The target was a bacterial plasmid recombination protein, possibly a single domain of it.

Target sequence: MKVNYKNTMSISFKKSTKNTSLKHNNRELSETEKENEWHNHIDFERTHLNKTLVRKDIKEMYEDVFGEAVEEYNAKQKRKDRVIKNYYSKVLKDKKLETQREFIIQVGDMKDFQGDDCEGKWNKANEILEKYVEHFEERNPNLKIYNAVIHNDESSPHLHVNVVPMASGYKRGLQ

Starting minibinder: MEANIRVRKGLGLGPEQLDENGEPKTIVVVEPPVPIDEDDEDEPEFWIITFFKLVFDIILEVIKALD

The predicted pose of the binder on its target:
């Protein structure tokens, strides 16, 4: 007997390969920037439907997450040239470490978002993505979200989530 | 790296679509992840493990949404 399945939900999950642009992700664009052909896939009439779930400055996030560990490390340094003055800048300049990473998640079959009668499918995808972000840091204590936005102004709903990695087992909590 | 997954419920049309309690089975089909570019092949172990953990988390949310 051939198996017949109903209520199929697809997931696409990927690491972003491009340099992160929070201005783009959060739609914080000038009128001149909106006219750029790079944004021709965005329906700016629908941008008000986007959902900003988390919006924190990455430099402030680094101070909140690593500030105490940096102070403890610096207090133990006998040589002043080994003091960390700006940990975000130190990580940014490191050849191997990454300051942050962006993931892009789409839930739902892309064909489900074509045509007129898909509002319920948009709403369901949004609910799933909202719950994913809501429980994210509880499930992943080694990651902190500094930006998370759901785009509803393109051809399908998707989430951009940007995280700062915290090295588990680092003696000082630093990477 | 990119992962594509399908999560579905059986329709209850036969014993192969039902679990031991007579409820529709939850079926998860995972396509093998593919690199998006060459840098994915030199990925640190932390990020490899993290990637699959994050995929597992969204699968769980989708399963809950299908219930």
């Amino acid at each position: 007997m051939k198996v017949n399945y109903k209520n199929t939900m697809s997931i696409s999950f990927k690491k972003s390969t491009k340099n992160t642009s929070l201005k783009h992700n959060n739609r914080e664009l000038s009128e001149t920037e909106k006219e750029n052909e790079w944004h021709n896939h965005i329906d700016f009439e629908r941008t008000h439907l986007n959902k900003t779930l988390v919006r924190k400055d990455i430099k402030e996030m680094y101070e909140d997450v690593f500030g105490e560990a940096v102070e403890e490390y610096n207090a133990k340094q006998k040589r002043k040239d080994r003091v960390i003055k700006n940990y975000y800048s130190k990580v940014l300049k490191d050849k191997k470490l990454e300051t942050q990473r962006e993931f892009i998640i789409q839930v739902g079959d892309m064909k489900d978002f074509q045509g007129d009668d898909c509002e319920g499918k948009w709403n369901k995808a949004n609910e799933i993505l909202e719950k994913y972000v809501e429980h994210f840091e509880e499930r992943n204590p080694n990651l902190k979200i500094y930006n998370a936005v759901i785009h509803n102004d393109e051809s399908s709903p998707h989430l951009h989530v940007n995280v700062v990695p915290m090295a588990s087992g680092y003696k000082r909590g630093l990477q | 790296m990119e992962a594509n997954i399908r999560v579905r419920k059986g329709l209850g049309l036969g014993p192969e679509q039902l679990d031991e309690n007579g409820e529709p089975k939850t079926i998860v089909v995972v396509e093998p992840p593919v690199p998006i570019d060459e840098d994915d092949e030199d990925e640190p172990e932390f990020w490899i493990i993290t990637f699959f953990k994050l995929v597992f988390d969204i699968i769980l949310e989708v399963i809950k949404a299908l219930d």

All structures were computed rather than measured, as was every verdict on whether a change strengthened, weakened or maintained binding.

## Round 1

With K9A, G10I and F46I, the modelled interface deteriorated sharply. In helix 2, binder Phe46 had rested against target Asn142, Leu143 and Pro165, whereas isoleucine only grazed Ser168. The binder's first strand also slipped by two residues: its Ile5 paired with target Phe13 instead of Ile11, and its N-terminal backbone hydrogen bonds disappeared. New packing from binder Ile10 apparently could not compensate, and the starting design remained the incumbent.

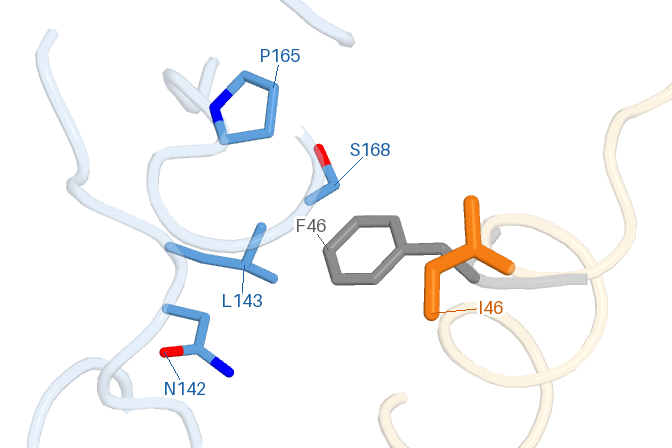
F46I near target Asn142, Leu143, Pro165 and Ser168, with the old side chain gray, the new one orange and target residues blue. Each close-up shows one of several predicted models, with close polar atoms joined by dashes; some don't hold up in repeat predictions, and the text doesn't count them.

## Round 2

R6Y and I59L were predicted to be neutral and were not kept. On strand 1, tyrosine lay against target Thr8 and Ser10, where arginine had made only glancing contact. Binder position 59, in helix 2, hardly engaged the target with either side chain.

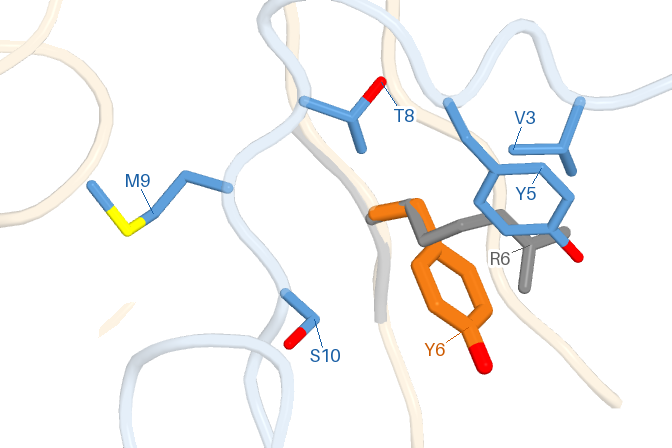
R6Y beside target Val3, Tyr5, Thr8, Met9 and Ser10.

## Round 3

L54E, A65S and L66Y were expected to reduce affinity severely, and no reliable pose emerged. Binder Leu54 had sat among target Phe13, Phe103, Phe136 and Leu143, where burying a carboxylate would probably be costly. The other substitutions may have contributed by disturbing the binder's C-terminal contacts with target Ile128, Asn7 and Met9.

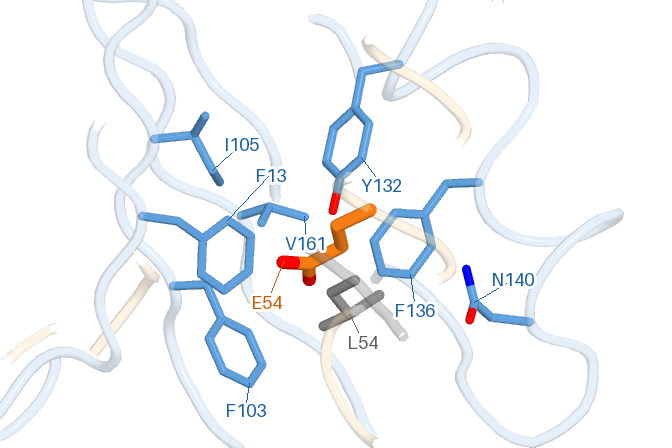
L54E laid onto the earlier pose, among target residues including Phe13, Phe103 and Phe136.

## Round 4

The combination of A3D, I36D and V62T was predicted to be deleterious. The pose shifted, binder position 3 lost its backbone pairing with target Phe13, and loop position 36 stopped packing against target Lys14 and Thr17. In helix 2, Thr62 kept most of valine's hydrophobic neighbours but lost target Val107. Each substitution made a nonpolar contact residue polar, so the cost may have been shared.

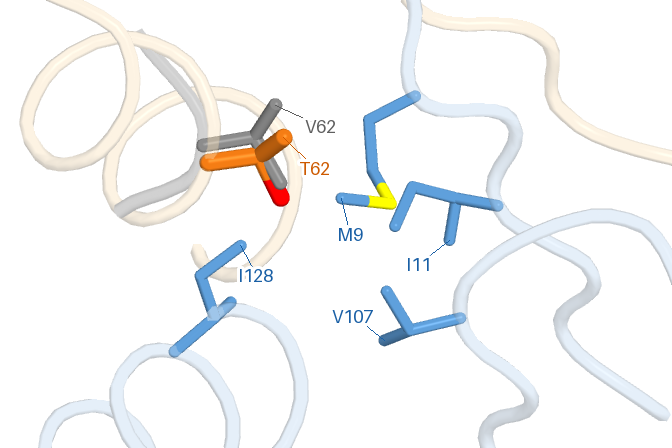
V62T among target Met9, Ile11, Val107 and Ile128.

## Round 5

P15A, L54I and E61R were predicted to be strongly deleterious, leaving the binder without a dependable placement. Loop residue Pro15 had made no lasting target contact. Isoleucine kept binder position 54 hydrophobic, but its β-branched shape may have suited the pocket or helix poorly. Arginine at 61 also put a positive charge where glutamate had paired with target Arg139.

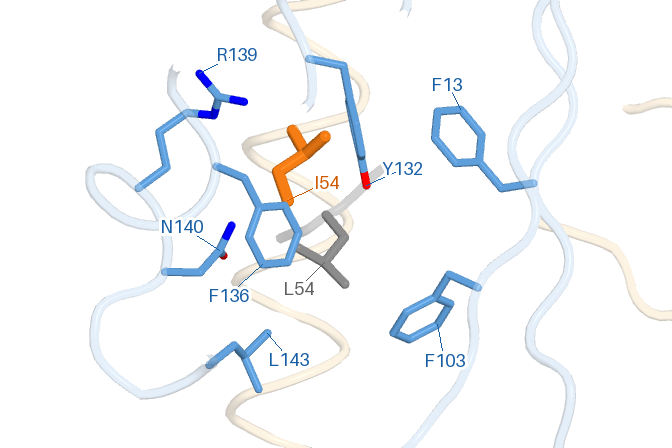
L54I with target residues including Phe13, Phe103, Phe136 and Leu143.

## Round 6

After I36Y and E61I, the modelled interface held level and the incumbent stood. Binder Tyr36 made no persistent contact, while Ile61 still packed against target Lys131 and Tyr132. The salt bridge to target Arg139 passed from binder position 61 to Asp57, and binder Lys64 no longer crowded that arginine with a like charge. These adjustments may have offset the losses.

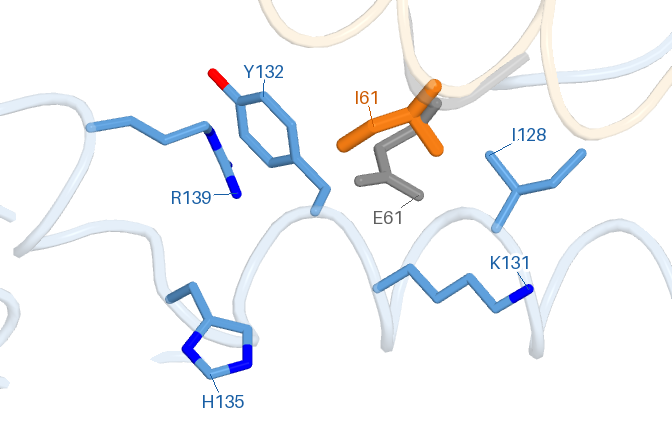
E61I near target Lys131, Tyr132 and Arg139.

## Round 7

Affinity was expected to fall with A3S and E43I. Serine preserved the binder strand's backbone bond to target Phe13, but isoleucine could not reproduce the salt bridge from loop residue Glu43 to target Arg101. That missing charge pair was a plausible cause, although binder Ile36 and Thr50 also lost packing.

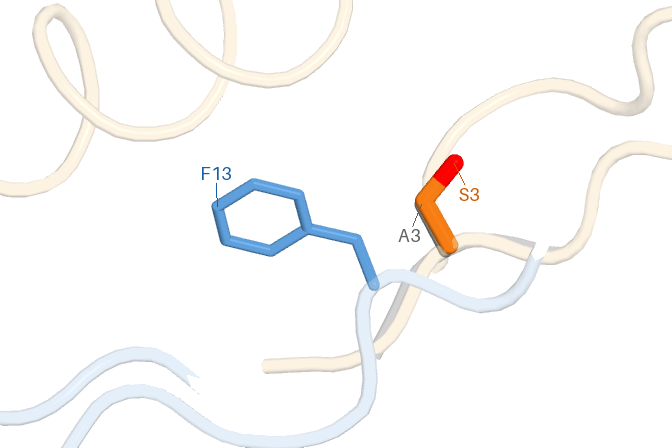
A3S beside target Phe13.

## Round 8

W47L and V55Y, both in helix 2, made the modelled interface deteriorate greatly. The broad indole of binder Trp47 had spanned target Arg101, Phe103, Leu143, Val163 and Pro165, while leucine reached only Arg101. Binder Tyr55 touched target Phe13 as valine had. The uncovered hydrophobic patch seemed the likelier explanation, though neither substitution was tested alone.

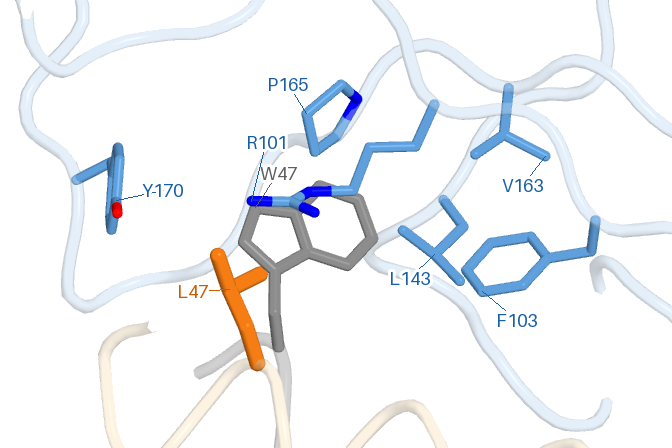
W47L against target residues including Arg101, Phe103, Leu143, Val163 and Pro165.

## Round 9

For L11P and L54D, the predicted effect was highly deleterious, with no trustworthy pose. Proline replaced a strand residue that had contacted target Asn4 and removed a backbone hydrogen-bond donor. Aspartate brought charge to the hydrophobic site around target Phe103 and Phe136. Glutamate, isoleucine and aspartate at binder position 54 had now fared alike, suggesting that both leucine's shape and its hydrophobicity mattered, although other substitutions always accompanied them.

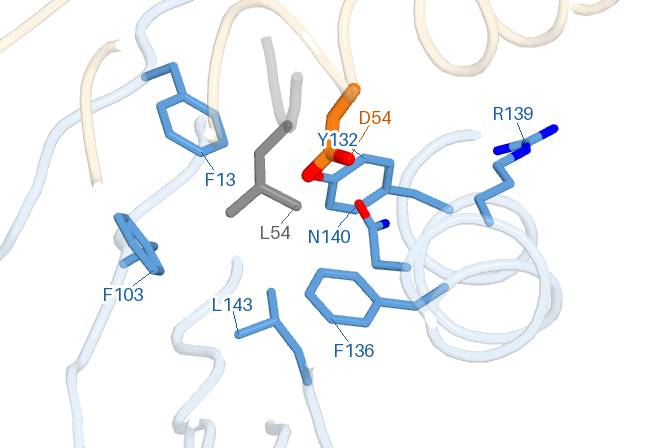
L54D laid onto the earlier pose, near target residues including Phe13, Phe103 and Phe136.

## Round 10

P33V and D57Q were predicted to be beneficial, and the variant became the incumbent. In helix 2, Gln57 retained aspartate's packing against target Tyr132 and Arg139 and its hydrogen bond to Asn140. It added a hydrogen bond to Arg139, perhaps through its longer reach. Binder position 33, in strand 2, stayed clear of the target, so any effect there was presumably indirect. Binder Leu11 also gained backbone pairing with target Asn4.

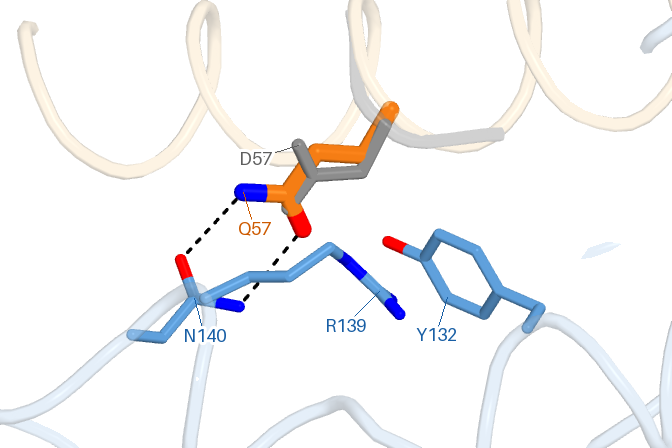
D57Q beside target Tyr132, Arg139 and Asn140.

## Round 11

R6N and P44M were expected to reduce affinity relative to the new incumbent. Binder Arg6 had only brushed target residues including Asp109, and loop residue Pro44 had only brushed Arg101. Their replacements lost those two light contacts, which hardly explained the result. The cost may have been indirect, since binder Val7 and Lys9 lost hydrogen bonds to target Thr8 and Lys6, respectively.

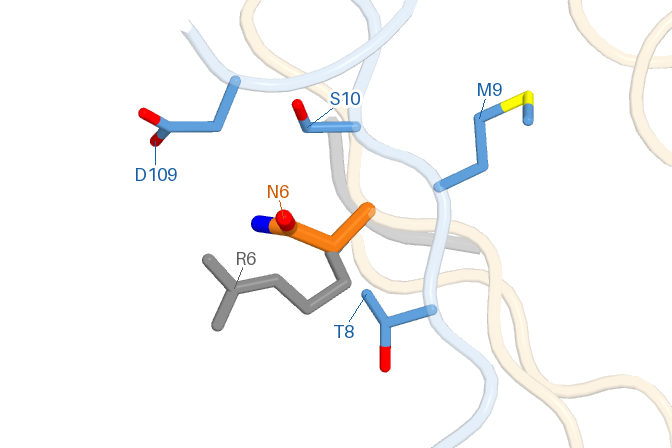
R6N near target Thr8, Met9, Ser10 and Asp109.

## Round 12

The modelled interface improved with V7I, V29F and P32I, and all were carried forward. Binder Ile7 kept its backbone pairing with target Met9 but lost the bond to Thr8. On strand 2, Phe29 met target Tyr5 as valine had, now with an aromatic face, while Ile32 made no lasting contact. Binder Ile5 and Val62 regained packing on target Ile11 and Ile128, respectively. A closer hydrophobic fit was plausible, but no single substitution could be credited.

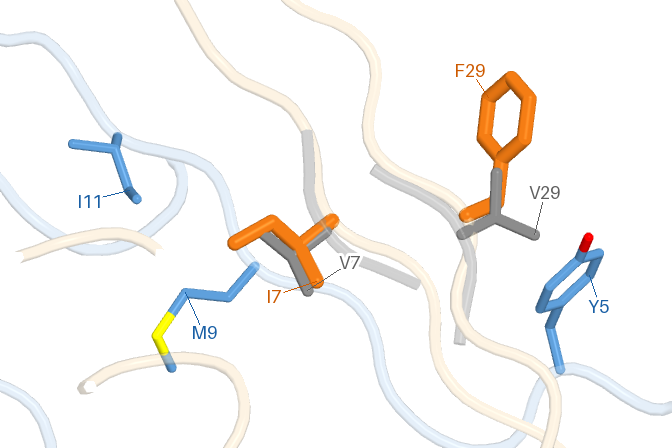
V7I and V29F with target Tyr5, Met9 and Ile11.

## Round 13

I5V, F46W and K53Q were predicted to be neutral and were left behind. Binder Val5 preserved both pairing and packing with target Ile11, and position 53 had no stable contact before or after. Binder Trp46 merely skimmed target Pro165, and neighbouring Trp47 lost Leu143 and Val163. A new salt bridge from binder Glu43 to target Lys15 may have balanced this.

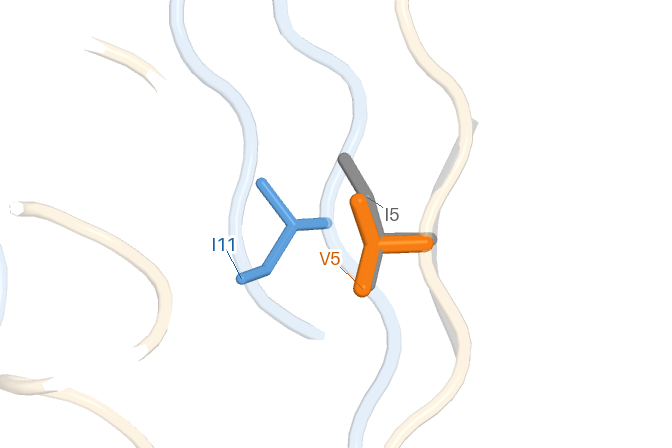
I5V against target Ile11.

## Round 14

A large drop in affinity was expected from K9L, L13A and I27D. Binder Leu13 had paired with target Lys2 and packed against Lys2, Val3 and Asn4, while binder Ile27 had touched Val3. Neither replacement kept a lasting contact. Binder position 9 traded backbone partners, from target Lys6 and Asn7 to Met9, as the strand slipped by two residues. Round 1 had also replaced Lys9 and slipped the same way, hinting that this lysine helped set the register.

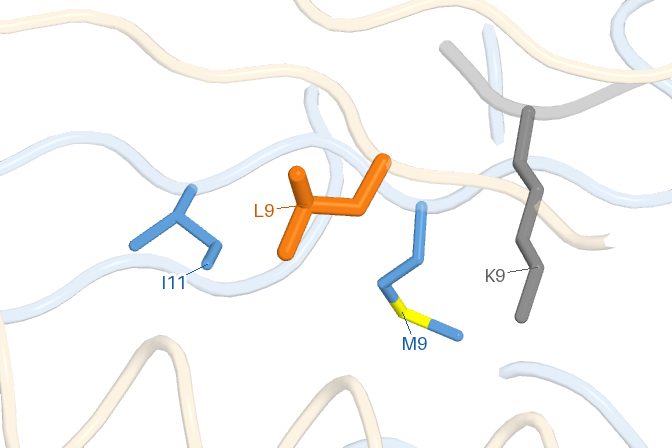
K9L near target Met9 and Ile11, with the old binder laid onto the new pose.

## Round 15

G12S and F51W left predicted affinity essentially unchanged and were not adopted. Binder position 12 remained in only light contact with the target's N-terminus. In helix 2, Trp51 kept phenylalanine's packing on target Phe13 and also reached Phe103, without evident benefit.

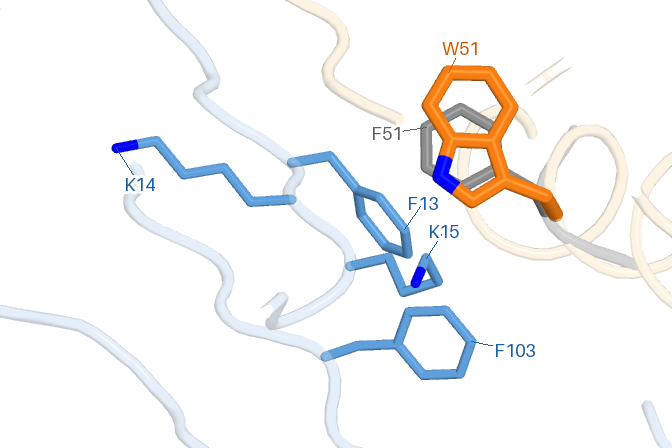
F51W near target Phe13, Lys14, Lys15 and Phe103.

## What the predictions favor

The best design came from round 12 and carried V7I, V29F, P32I, P33V and D57Q. Its modelled interface was confident and far better than the starting one.

Final sequence: MEANIRIRKGLGLGPEQLDENGEPKTIVFVEIVVPIDEDDEDEPEFWIITFFKLVFQIILEVIKALD

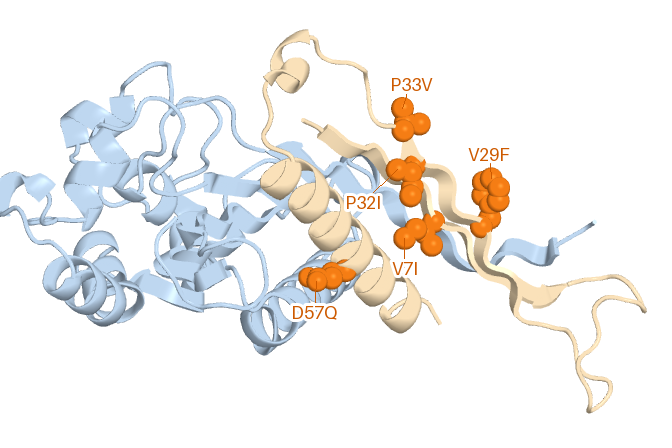
The final complex, with the target pale blue, the binder pale orange and side chains that differ from the start as orange spheres.

The predictions favored a binder strand paired in register with the target's N-terminal residues, from Lys2 to Lys15. The best design used binder Lys9 within that pairing, and nonpolar Leu13, Ile27 and Phe29 against target Val3 and Tyr5.

They also favored a helix covering the target's hydrophobic face: leucine at binder position 54 among target Phe13, Phe103 and Phe136, a broad tryptophan at 47 over Val163 and Pro165, and an aromatic at 46. Aliphatic residues at binder positions 58 and 62 covered target Ile11 and Val107. At the polar rim, binder Glu43 complemented target Arg101, and binder Gln57 hydrogen-bonded to Arg139 and Asn140.

With the caveat that every substitution was tried in combination, the predictions argued against charge or β-branching at binder position 54, smaller side chains at 46 and 47, losing the acid at 43, and changes that shift the strand register.